A tyrosine on a helix of methylglyoxal synthase from Panacibacter offered a broad aromatic ring and a hydroxyl group to an approaching binder. Around it lay a mixture of hydrophobic, small polar and charged residues. A helical minibinder of 66 residues was varied against this surface.

Target sequence: MEKGNMTTVKRIAITAQEHKKTELIEWSYFKREALAKHQLIATGTTADIIEGTVDVPVQKILSGAVGGYTQLATMIEEGKIDALIFFSDAMKDSFNNSDIRKLLELAISHNIIVCCNRTTADYVMDSILMNESYTPEGPAYIPASKKGALTAVAEDEIKLAV

Starting binder sequence: SEEALSESVKFLIKLVREVIDNERRREMYIAILENVEKRGSPKLAQAMFDIFEEILERRRRRRRRR

All structures and binding effects described here came from computation rather than measurement. Each step mutated the best binder so far, called the reference, and was judged against it.

In the starting model, the binder's second helix laid M28, A31 and I32 against target Y29, while its R25 and R39 formed salt bridges with target E26 and D55. The third helix reached target I25, D48 and G52.

Binding was first evaluated for R39M, L44R and E54D, which were predicted to hurt it greatly. No reliable complex emerged. Methionine could not reproduce the R39 salt bridge to target D55, and arginine put a charge where L44 had rested on target G52. Binder E54 had made no stable contact. The individual effects could not be separated, and the starting design remained the reference.

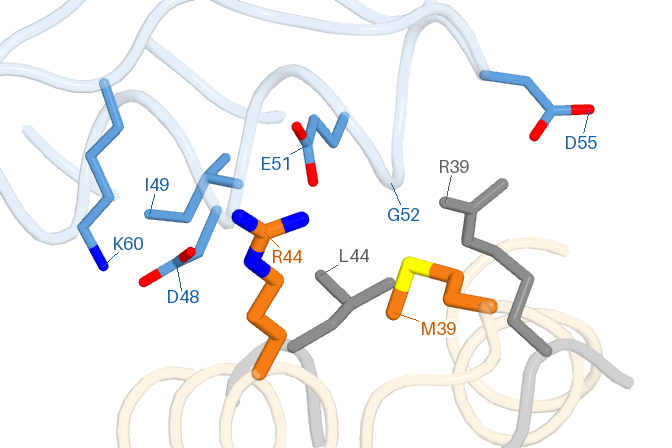
L44R and R39M, overlaid on the earlier pose near target D48, G52 and D55, with old side chains gray, new ones orange and target residues blue. Throughout, dashed lines are the polar contacts of just the one model drawn; the text goes by what most predictions agree on, which may be fewer bonds.

With R39Y and S41N in place, the reference was far outperformed in predicted binding. Loop residue S41 had made no lasting contact, whereas the longer asparagine hydrogen-bonded to the backbone of target D48. Binder L44 also gained packing against target I25. Y39 gave up the salt bridge to target D55 without a steady replacement, so the new loop bond was a plausible, though untested, source of the gain. Both mutations were carried forward.

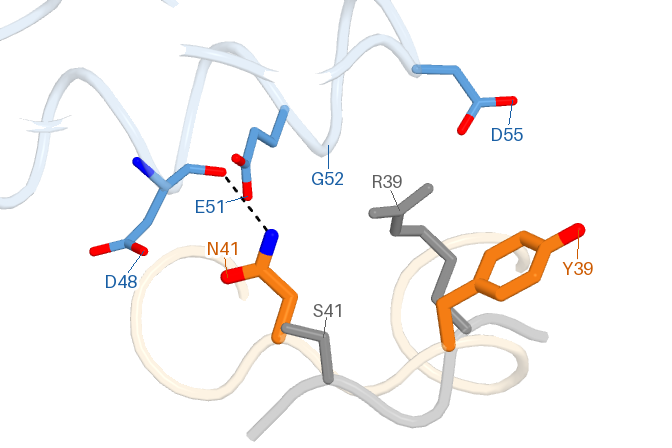
R39Y and S41N beside target D48, E51, G52 and D55.

In the R25K, A31F, A47I mutant, predicted binding was enhanced. K25 kept the salt bridge to target E26. Where A31 had met only target Y29, phenylalanine also reached R32, T53 and D55. On the third helix, I47 turned a glancing contact into packing against target T45 and I49. The larger hydrophobic side chains probably filled space that alanine had left empty.

All three mutations entered the reference. In this model, binder K38 paired with target D55, Y39 lay against target E51 and D55, and M28 exchanged target F30 for I25.

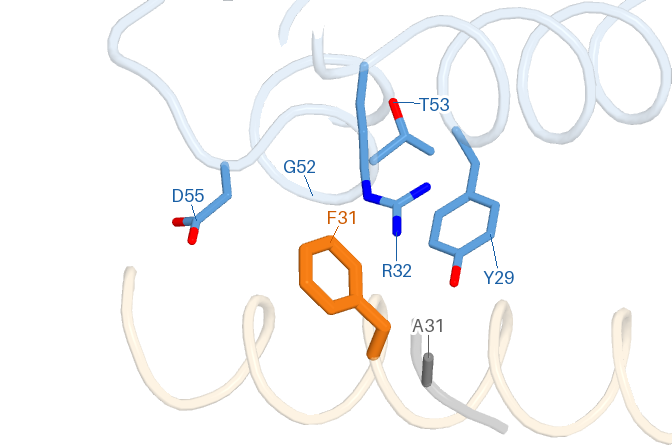
A31F among target Y29, R32, G52, T53 and D55.

Evaluation of M28A and I32V predicted severe harm to binding, and no dependable pose was found. In the second helix, M28 had covered target I25, E26 and Y29, while I32 had rested on target G52 and T53. Shortening both at once may have removed too much hydrophobic surface. The pair was discarded.

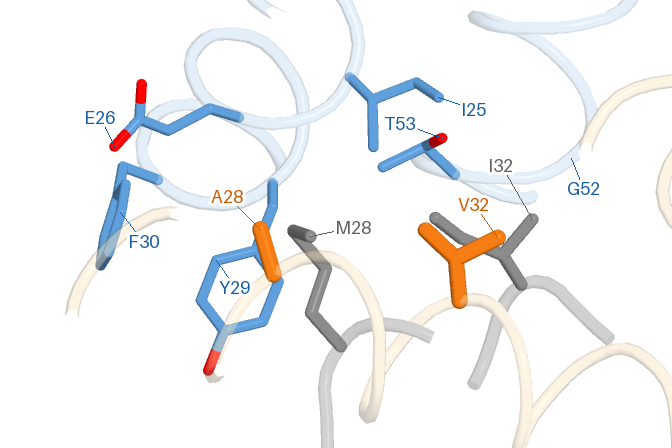
M28A and I32V facing target I25, E26, Y29, G52 and T53.

When K14E and E53Q were introduced, the reference was roughly matched in predicted binding. These positions, in the binder's first and third helices, made no persistent target contact before or after, which probably explained why even a charge reversal was tolerated. The reference was retained.

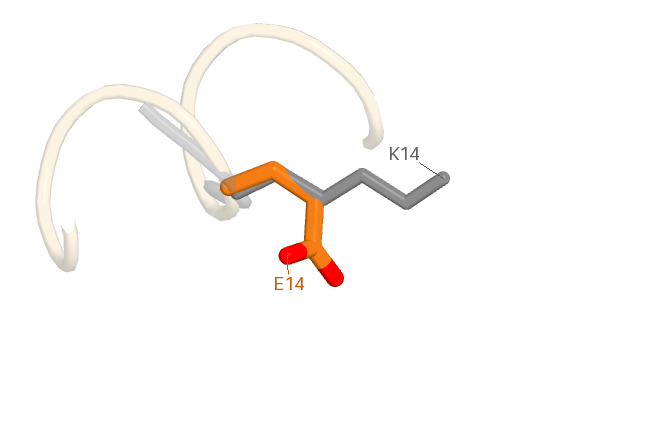
K14E, with no target residue near enough to be drawn.

The K43V, I51V mutant showed diminished binding in the prediction and was not kept. Both sites lay in the third helix. V43 still packed against target T45 and D48, though without lysine's positive charge near the aspartate. I51 had only grazed target T22 and I25, and valine grazed T22 alone. Elsewhere, binder K38 and Y39 lost their polar bonds to target D55, suggesting that the cost extended beyond the mutated sites.

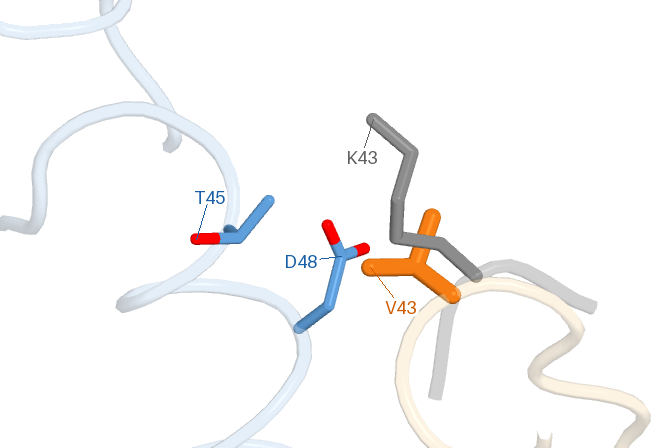
K43V next to target T45 and D48.

Binding was computed for Y29F, F31V and N41E, which weakened it sharply and left no credible pose. The binder's own Y29 had only brushed target T22 and I25. Valine, however, lacked the reach of the F31 ring, and glutamate placed a negative charge where N41 had hydrogen-bonded to target D48 and E51. Lost packing and repulsion were both plausible causes, and the reference stood.

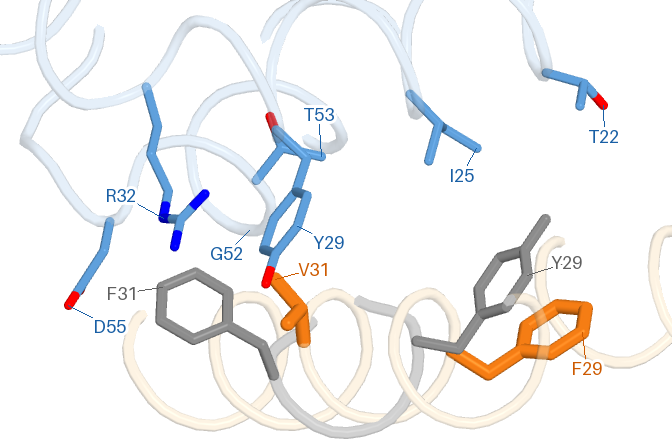
Binder F31V and Y29F, overlaid on the earlier pose near target T22, I25, Y29 and T53.

Introducing Q46A and E53Q gave a binder predicted to be about equal to the reference. Neither third-helix position engaged the target steadily in either form, so the lost amide and charge apparently mattered little. Neither mutation was adopted.

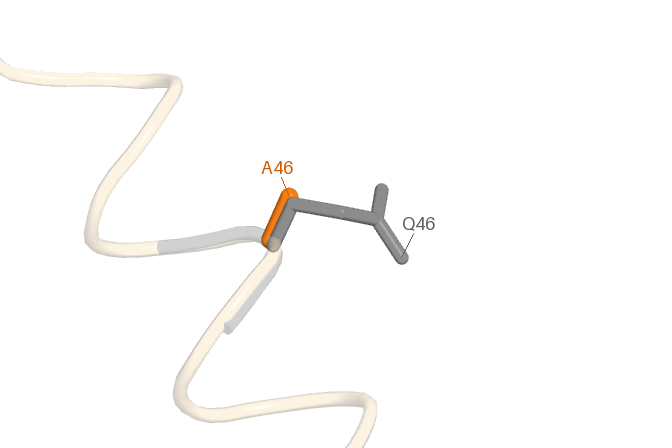
Q46A, with no target residue within drawing range.

For the F31H, N35L, K38H mutant, predicted binding was greatly diminished. The pose shifted, and H31 packed against and hydrogen-bonded to target Y29 but missed the other neighbours of F31. Leucine's side chain could not replace the N35 hydrogen bond to the backbone of target G52, and the shorter, mostly neutral H38 lost the salt bridge to target D55. This end of the second helix seemed to have lost its hold, and the variant was set aside.

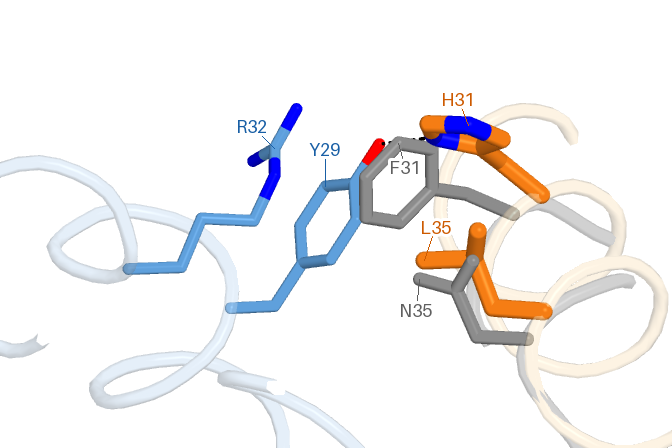
F31H and N35L with target Y29 and R32, the old binder overlaid on the new pose.

The next evaluation covered M28A, K43A and L56A, which were predicted to hurt binding. A28 still met target I25 and Y29 but not E26, while A43 lost target T45 and D48. Position 56 had no stable contact either way. A new salt bridge from binder R24 to target E26 evidently did not compensate, and the reference was kept. Because a pose survived here, M28A did not always abolish docking.

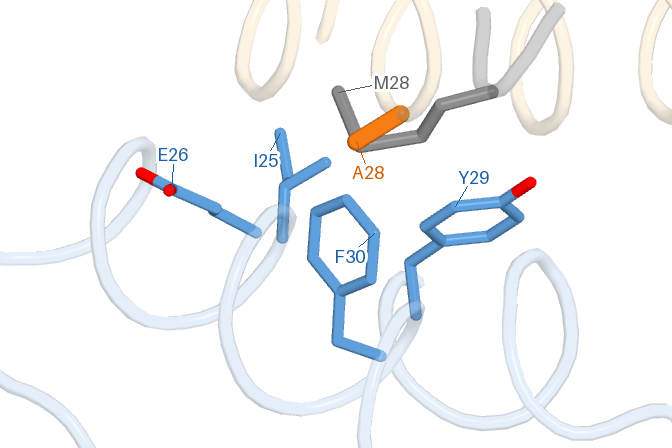
M28A opposite target I25, E26, Y29 and F30.

Once E27Q and I47N were made, the reference was by far the better predicted binder, and it stayed. Binder position 27 skimmed target Y29 both before and after. N47, however, scarcely reached target T45 and I49, where isoleucine had packed, and neighbouring binder residues L44 and M48 also lost contacts. A polar amide was probably a poor partner for this largely nonpolar patch.

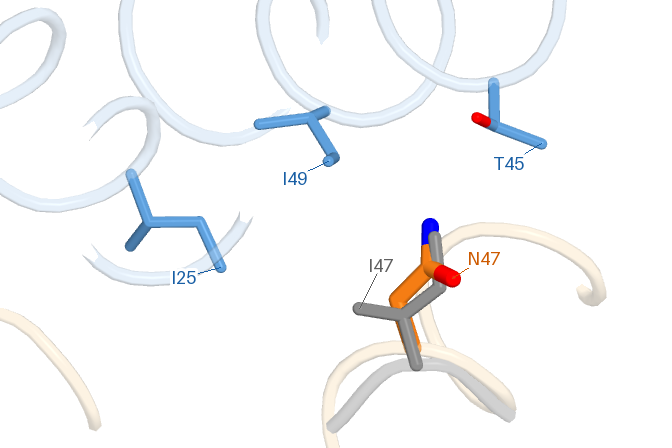
I47N near target I25, T45 and I49.

In the K25S, F31L, I47P mutant, predicted binding fell steeply, with no trustworthy complex. Serine removed the charge paired with target E26, and leucine replaced the flat ring lying against target Y29. Proline, which lacks a backbone NH, may have distorted the third helix where it met target T45 and I49. None was retained.

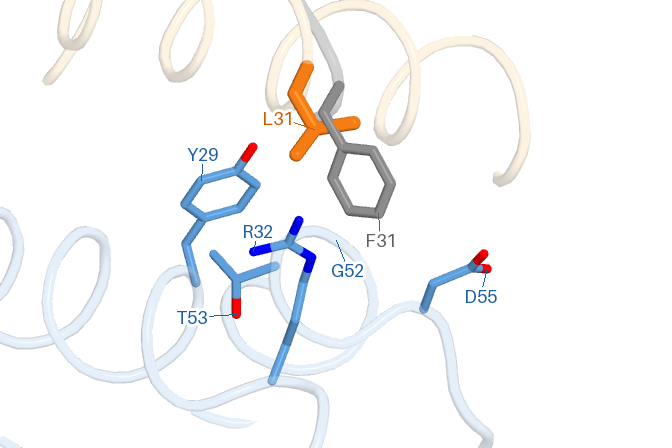
F31L, overlaid on the earlier pose among target Y29, R32, T53 and D55.

Binding was modelled for F31W and K38L, which impaired it severely. Although larger than phenylalanine, W31 packed only against target Y29, and L38 could not form the salt bridge to target D55. Binder I32 lost target T53, and binder N35 lost target G52. The bulky indole may have pushed the helix away, although the missing charge could also have loosened it. The reference was unchanged.

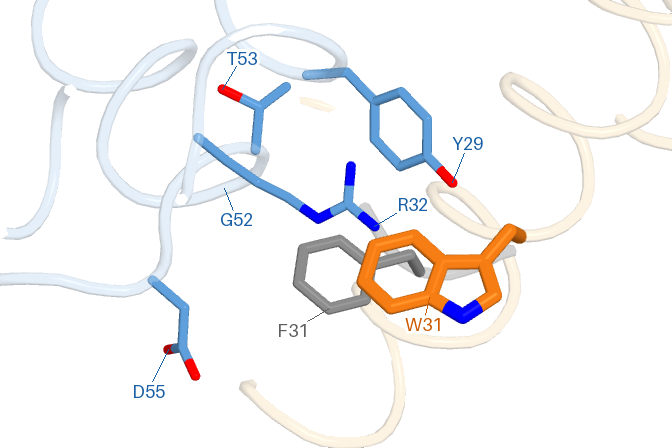
F31W with target Y29, R32, G52, T53 and D55.

With E27V, M28I and N41K installed, the variant was predicted to trail the reference by a wide margin, and it found no convincing pose. Binder E27 had been peripheral, but branched isoleucine may have fitted poorly where flexible M28 spanned target I25, E26 and Y29. Lysine, though complementary in charge to target D48 and E51, perhaps could not copy the short-range hydrogen bonds of N41. All were dropped.

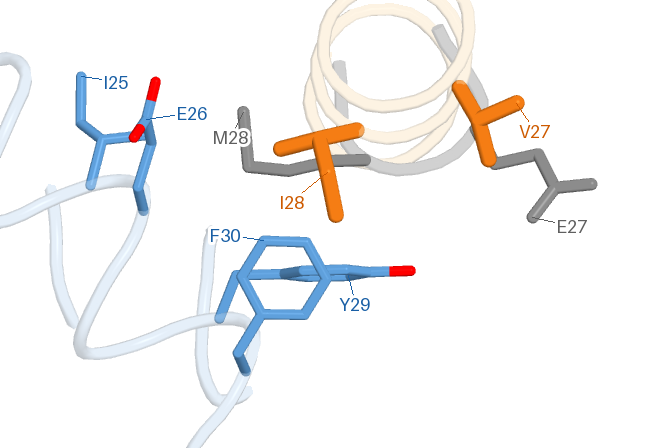
M28I and E27V, overlaid on the earlier pose beside target I25, E26, Y29 and F30.

The R24E, I51V mutant left predicted binding essentially preserved and did not displace the reference. E24 packed against target F30 as arginine had, presumably through the aliphatic stem they share. V51 made only a faint contact with target I25. Its tolerance here hinted that K43V had been the costlier member of the earlier K43V, I51V pair.

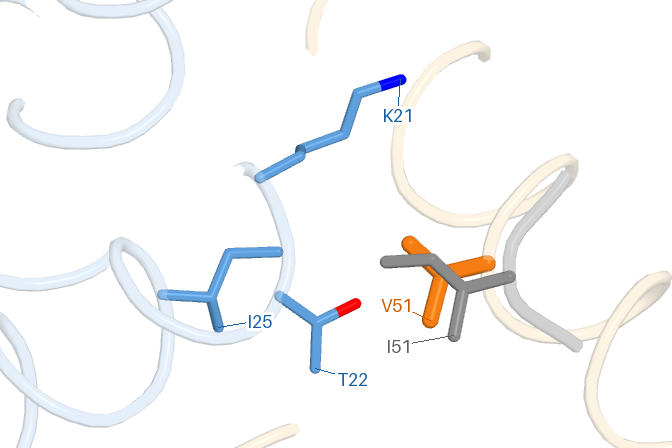
I51V near target K21, T22 and I25.

Evaluation of F31D, K43Y and L44K predicted heavy damage to binding, and the complex could not be placed reliably. Aspartate replaced the ring with a negative charge near target D55. Tyrosine added bulk against target T45 and D48, and lysine put a charge where L44 had packed against target D48 and I49. Both contacting helices were altered, so no single cause could be assigned, and the reference remained.

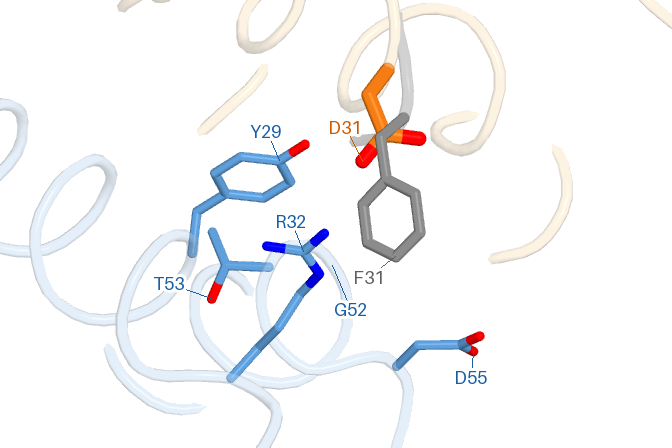
F31D, overlaid on the earlier pose near target Y29, R32, T53 and D55.

When F31D, Y39T and K43R were combined, the reference was again the better predicted binder. D31 kept only target Y29, to which it hydrogen-bonded. T39 hardly reached target D55, whereas tyrosine had hydrogen-bonded to it and packed against target E51. R43 gained a salt bridge to target D48 but approached the like-charged target K60. The new polar bonds apparently did not repay the lost packing, although F31D proved compatible with docking in this setting.

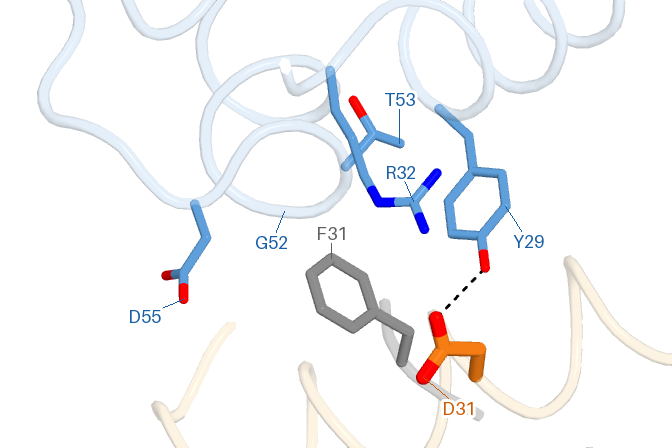
F31D beside target Y29, R32, G52, T53 and D55.

The best design overall was therefore the one reached in the third step, carrying R25K, A31F, R39Y, S41N and A47I. It was predicted to bind far better than the starting design, with a confidently modelled interface.

Final binder sequence: SEEALSESVKFLIKLVREVIDNERKREMYIFILENVEKYGNPKLAQIMFDIFEEILERRRRRRRRR

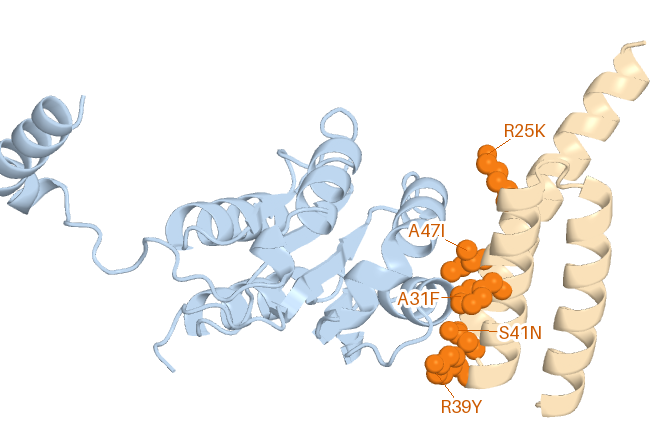
The whole final complex, with the target pale blue, the binder pale orange and side chains that differ from the start as orange spheres.

The predictions favored hydrophobic side chains of well-matched size: binder F31 across target Y29, R32, T53 and D55, M28 over target I25 and Y29, I32 on target G52 and T53, and L44 and I47 near target I49. Around these they favored polar partners for the acidic residues and available backbone groups. Binder K25 paired with target E26, K38 and Y39 with target D55, N35 with the backbone of target G52, and N41 with target D48 and E51, while the long K43 lay along target T45 and D48.

Because mutations came in groups, these preferences remained inferences. Binder positions 14, 24, 46, 51 and 53 tolerated the changes tried. The models argued against shrinking the central hydrophobic residues, making position 47 polar, giving position 41 a charge or removing the charge at 38, and every variant that replaced F31, even with another aromatic residue, was predicted to bind less well.